Editing an antibody Fv against acyl carrier protein

The target is acyl carrier protein from Hymenobacter.

Target sequence: METAQAVLAFIQEATGTQDLPLTPATSFEEDLGVTGDDAVRLLQDLAARYHVDLAHLRWDKYFHPEPSLGVRYRAVAPFTVGDILRAVEHGGFGPAHS

Starting Fv, numbered sequentially along each chain: VH: EVQLVQSGAEVKKPGASVKVSCKASGYTFKNSQMYWVRQAPGQGLEWIGEIIVAFGIANFNEKFKSRATLTVDTSTSTAYLELSSLRSEDTAVYYCARGEGMAYWGQGTLVTVSS VL: DIQMTQSPSSLSASVGDRVTITCKASQNIYDDLAWFQQKPGKAPKGLIYSASRLHSGVPSRFSGSGSGTDFTLTISSLQPEDFATYYCQQDYSSPWTFGQGTKVEIK

Every structure and every effect on binding described here is a computed prediction, not a measurement.

Step 1. Is it true that VH Q33N would leave binding unaffected? Prediction: yes, essentially unaffected, so the starting design remains the running best. VH Gln33, in CDR-H1, packs against the target's Trp59 and Asp60 and hydrogen-bonds to their backbone. The shorter asparagine loses those side-chain bonds and touches only Asp60. New hydrogen bonds elsewhere, including VH Tyr35 to Asp60, may compensate.

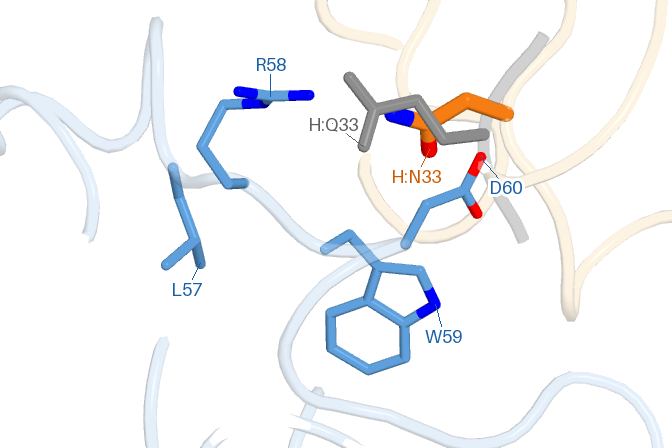
VH Q33N beside target Trp59 and Asp60, with the old side chain gray, the new one orange and target residues blue. Only one of the repeated predictions is pictured each time, with dashes for its possible hydrogen bonds; the discussion ignores those that don't recur across predictions.

Step 2. Does VL D91E leave binding unchanged? Prediction: yes, about unchanged, and the edit is dropped. VL Asp91, in CDR-L3, packs against the target's Arg58 and forms a salt bridge with it. Glutamate has the same charge but retains only a hydrogen bond from its backbone, which suggests the salt bridge is dispensable.

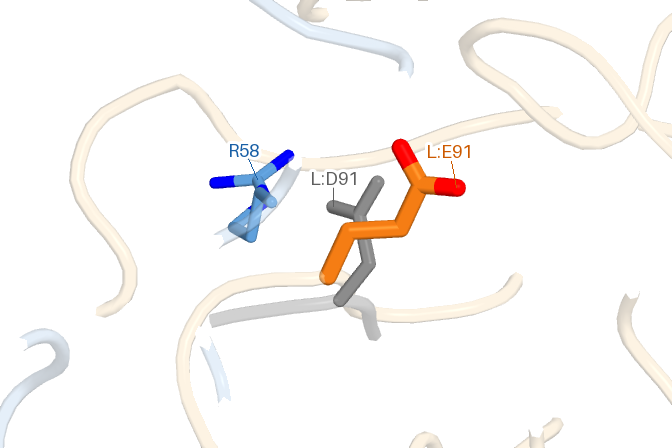
VL D91E beside target Arg58.

Step 3. Is the VH N31L version a better binder than the running best? Prediction: yes, and it becomes the new running best. VH Asn31, in CDR-H1, hydrogen-bonds to the target's Asp37. Leucine gives that up while keeping the packing on Gly36 and a backbone hydrogen bond to Trp59. A nonpolar side chain may suit this spot, but the contacts do not explain the gain, as some packing elsewhere is also lost.

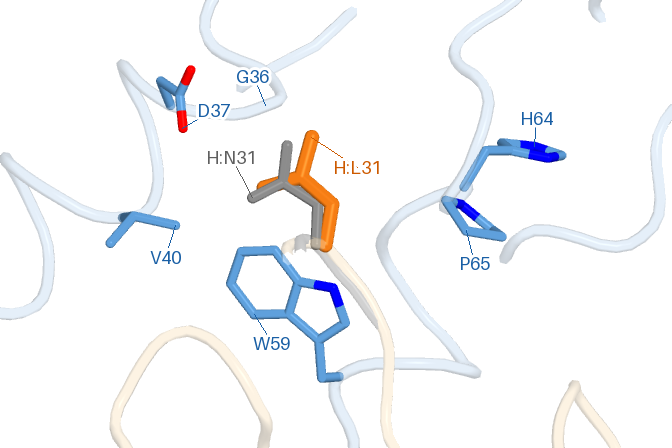
VH N31L among target Gly36, Asp37, Trp59 and Pro65.

Step 4. Does VH I57F help or hurt? Prediction: it hurts, so isoleucine stays. In the running best, VH Ile57 of CDR-H2 rests on the target's Ala55. Phenylalanine reaches Leu54 as well, while VL Tyr92 loses touch with the target's Pro95. The added contact brings no benefit, perhaps because a rigid ring fits this loop less well than a branched aliphatic chain.

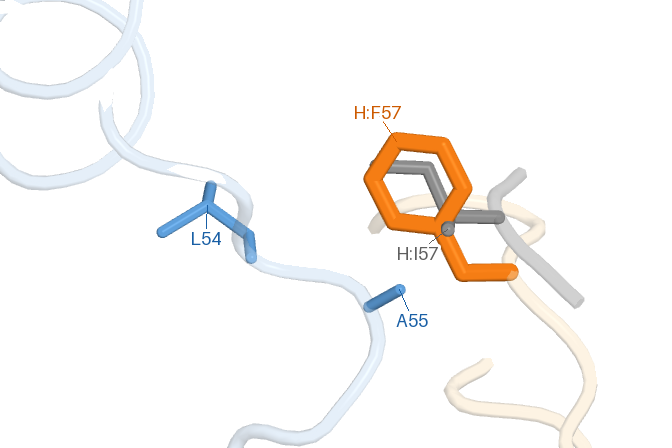
VH I57F beside target Leu54 and Ala55.

Step 5. Relative to the running best, would VH Y27V be expected to raise or lower binding? Prediction: neither, and it is not kept. Tyrosine and valine at this CDR-H1 position both lie against the target's Pro65, while contacts elsewhere come and go. A small nonpolar surface seems to serve as well as the aromatic ring.

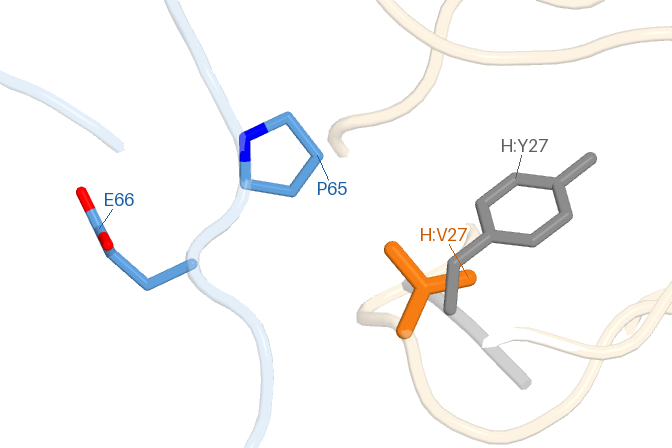
VH Y27V beside target Pro65 and Glu66.

Step 6. Is the VH N59L variant worse at binding than the running best? Prediction: no, it is better, and the edit joins VH N31L in the running best. VH Asn59, in CDR-H2, hydrogen-bonds to the backbone of the target's Ala55 and leans on His56. Leucine keeps only the His56 contact. One plausible reading is that it covers the histidine ring without the cost of stripping water from an amide.

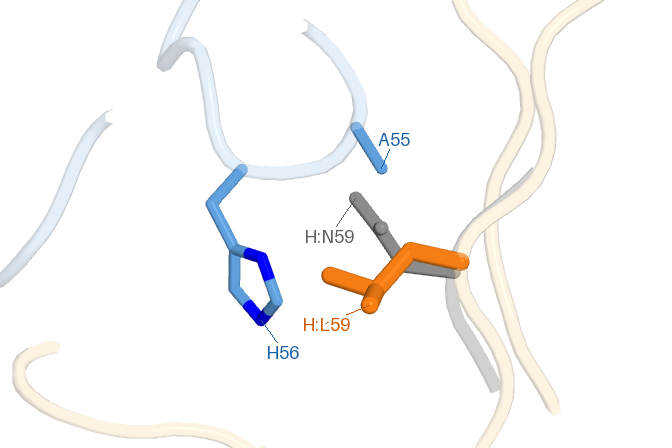
VH N59L beside target Ala55 and His56.

Step 7. Is it true that VH A54P would leave binding unaffected? Prediction: yes, essentially unaffected, so alanine stays. VH Ala54, in CDR-H2, touches the target's Val40. Proline does too and also reaches Trp59. Its compact ring appears to fit, though the extra packing earns nothing evident.

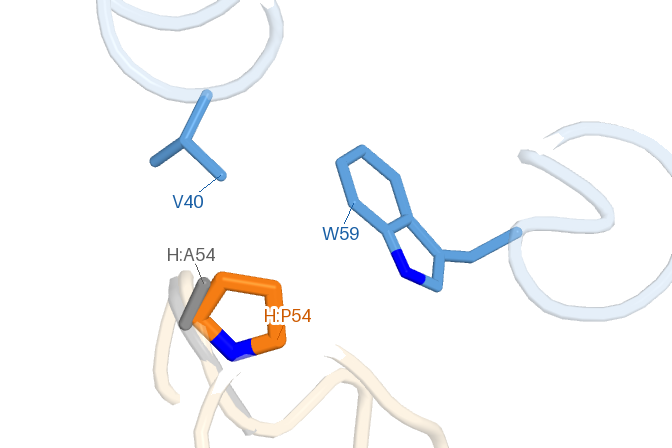
VH A54P beside target Val40 and Trp59.

Step 8. Does VH L31G leave binding unchanged? Prediction: no, binding goes down, and leucine is retained. In the current running best, VH Leu31 packs against the target's Gly36, Pro65 and Pro67. Glycine keeps only the backbone hydrogen bond to Trp59, and VH Tyr27 also slips off Pro65. This suggests that nonpolar bulk here matters, although glycine may also loosen the loop.

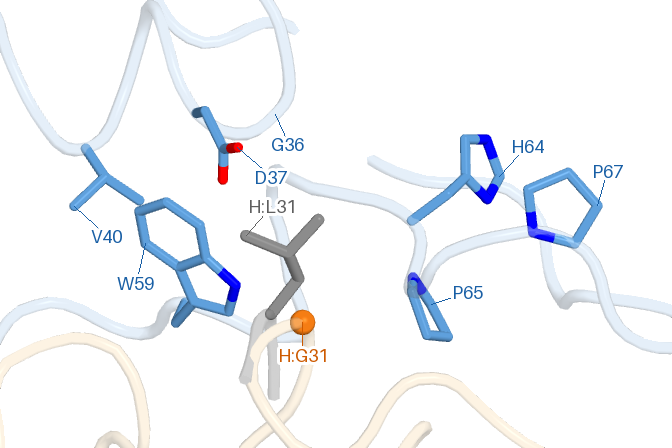
VH L31G among target Gly36, Trp59, Pro65 and Pro67.

Step 9. Is the VH F55W version a better binder than the running best? Prediction: no, it is a far poorer one and is discarded. VH Phe55, in CDR-H2, nestles among the target's Val40, Leu43, Gln44, Leu54 and Trp59, a largely hydrophobic pocket. With tryptophan, no reliable bound arrangement emerges, so its contacts cannot be read. The larger indole is probably too much for the space.

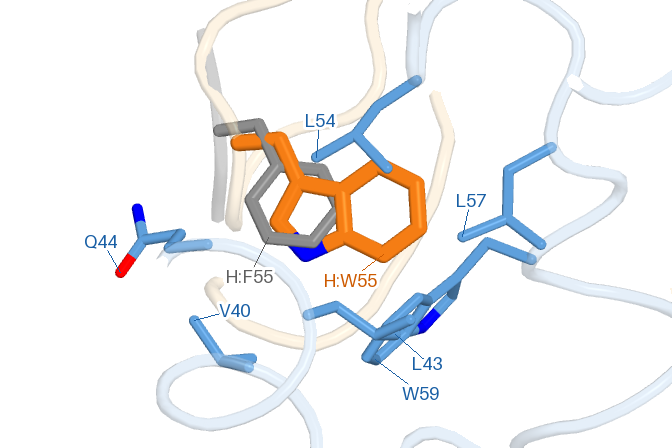
VH F55W laid onto the earlier design's pose, among target Val40, Leu43, Gln44, Leu54 and Trp59.

Step 10. Does VH T28N help or hurt? Prediction: neither, and threonine stays. VH Thr28, in CDR-H1, packs against the target's Pro65 and hydrogen-bonds to its backbone. Asparagine keeps the packing without the bond, which therefore seems to contribute little.

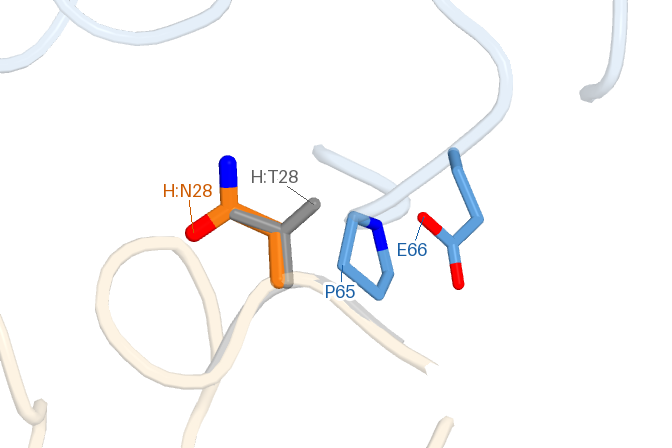
VH T28N beside target Pro65 and Glu66.

Step 11. Would VH A58S be expected to raise or lower binding? Prediction: neither, so the running best stands. Alanine and serine at this CDR-H2 position only graze the target's Ala55, and the added hydroxyl finds no partner on the target. VH Leu31 loses its contact with Pro65 at no apparent cost.

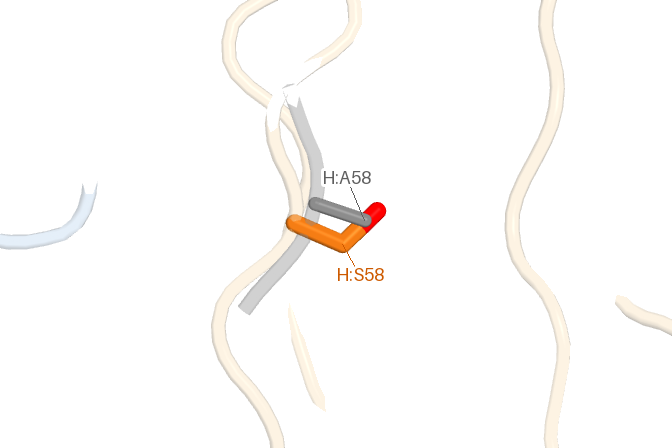
VH A58S, with no target residue close enough to be drawn.

Step 12. Is the VH A103E variant worse at binding than the running best? Prediction: no, it is about equivalent, and it is set aside. VH Ala103, in CDR-H3, just brushes the target's Arg74. Glutamate could in principle pair with arginine, but it makes no lasting contact with the target. A nearby opposite charge does not guarantee a salt bridge.

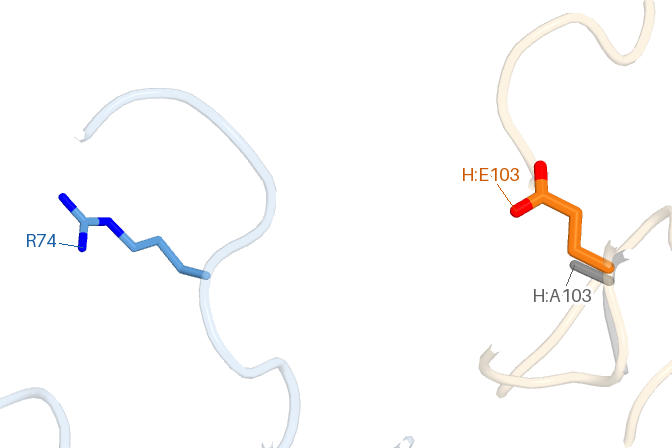
VH A103E near target Arg74.

Step 13. Is it true that VL D91Q would leave binding unaffected? Prediction: yes, essentially unaffected, and aspartate stays. Neutral glutamine loses the packing and salt bridge with the target's Arg58 but keeps the backbone hydrogen bond, as glutamate does in step 2. This time VL Asp32 takes up a salt bridge with Arg58, which may offset the loss.

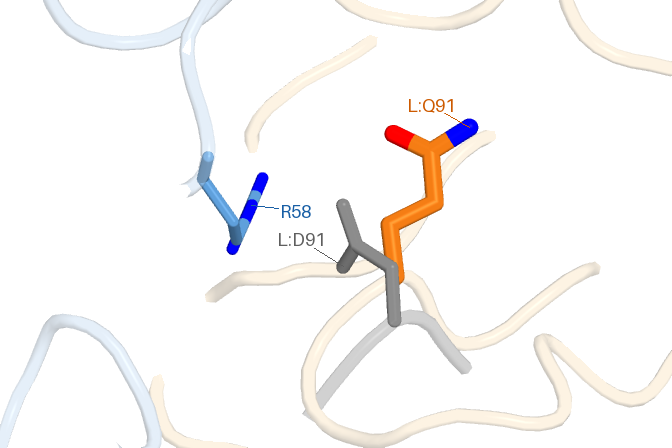
VL D91Q beside target Arg58.

Step 14. Does VH I57P leave binding unchanged? Prediction: no, binding goes down, so the edit is dropped. VH Ile57 now lies against the target's Leu54 and Ala55, whereas proline scarcely reaches Ala55. VH Ala54 gains a backbone hydrogen bond to the target's Gln44, but VH Gln33 loses part of its hold on Asp60. Lost packing and a constrained backbone may both contribute. Together with step 4, this points to a preference for isoleucine's shape.

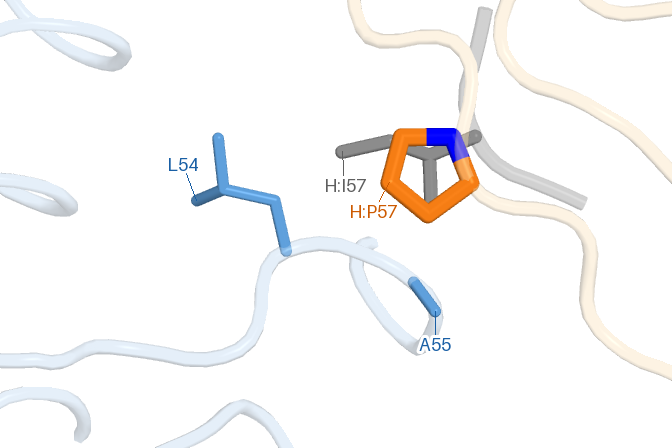
VH I57P beside target Leu54 and Ala55.

Step 15. Is the VH A54V version a better binder than the running best? Prediction: no, it is a far poorer one, and alanine stays. Valine still touches the target's Val40, but VH Lys30 loses its salt bridge with the target's Asp37. The contacts alone hardly account for so large a drop. Since proline is tolerated in step 7, the trouble may be valine's branching next to the backbone rather than added size as such.

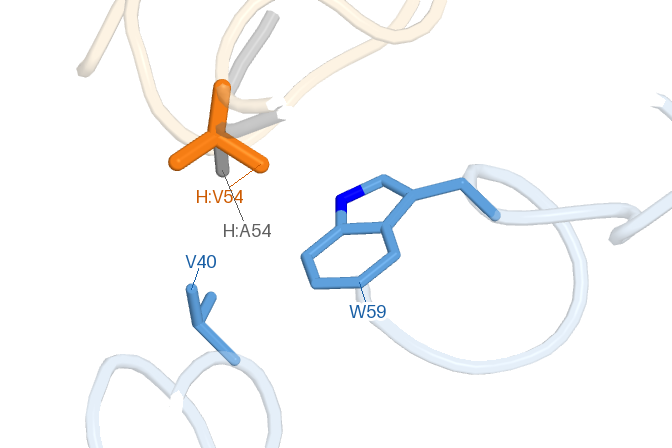
VH A54V beside target Val40 and Trp59.

The best design overall carries VH N31L+N59L. It is predicted to bind better than the starting Fv, with moderate confidence in the modelled interface.

Final sequence: VH: EVQLVQSGAEVKKPGASVKVSCKASGYTFKLSQMYWVRQAPGQGLEWIGEIIVAFGIALFNEKFKSRATLTVDTSTSTAYLELSSLRSEDTAVYYCARGEGMAYWGQGTLVTVSS VL: DIQMTQSPSSLSASVGDRVTITCKASQNIYDDLAWFQQKPGKAPKGLIYSASRLHSGVPSRFSGSGSGTDFTLTISSLQPEDFATYYCQQDYSSPWTFGQGTKVEIK

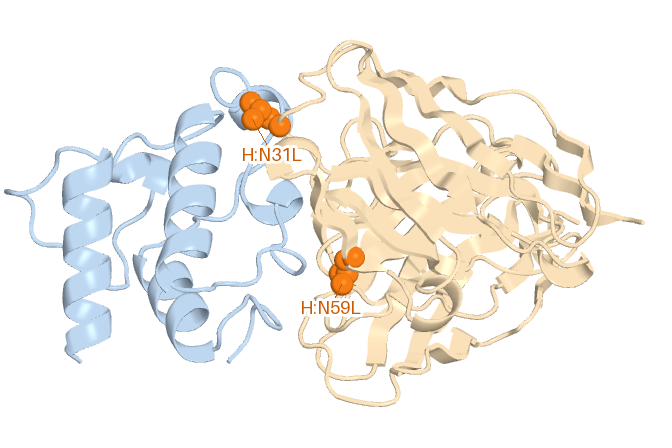
The final complex, with the target pale blue, the binder pale orange and the side chains that differ from the start shown as orange spheres.

For this target, the predictions favor nonpolar side chains of the right shape in CDR-H1 and CDR-H2. They favor phenylalanine at VH 55, in the pocket around the target's Val40, Leu43, Leu54 and Trp59, with alanine or proline next door at VH 54. Isoleucine suits VH 57, against the target's Leu54 and Ala55. Leucine is preferred to asparagine both at VH 31, by the target's Gly36, Pro65 and Pro67, and at VH 59, on its His56.

Polar contacts surround this core: VH Lys30 with the target's Asp37, VH Gln33 and Tyr35 with its Asp60, VL Asp91 with its Arg58, and VL Asp31 and Asp32 with its His97. Of these, only VH 33 and VL 91 are varied, and both accept the polar replacements tried, as do VH 28, 58 and 103. VH 27 can shrink to valine. The predictions argue against glycine at VH 31 and phenylalanine or proline at VH 57, and most strongly against tryptophan at VH 55 and valine at VH 54.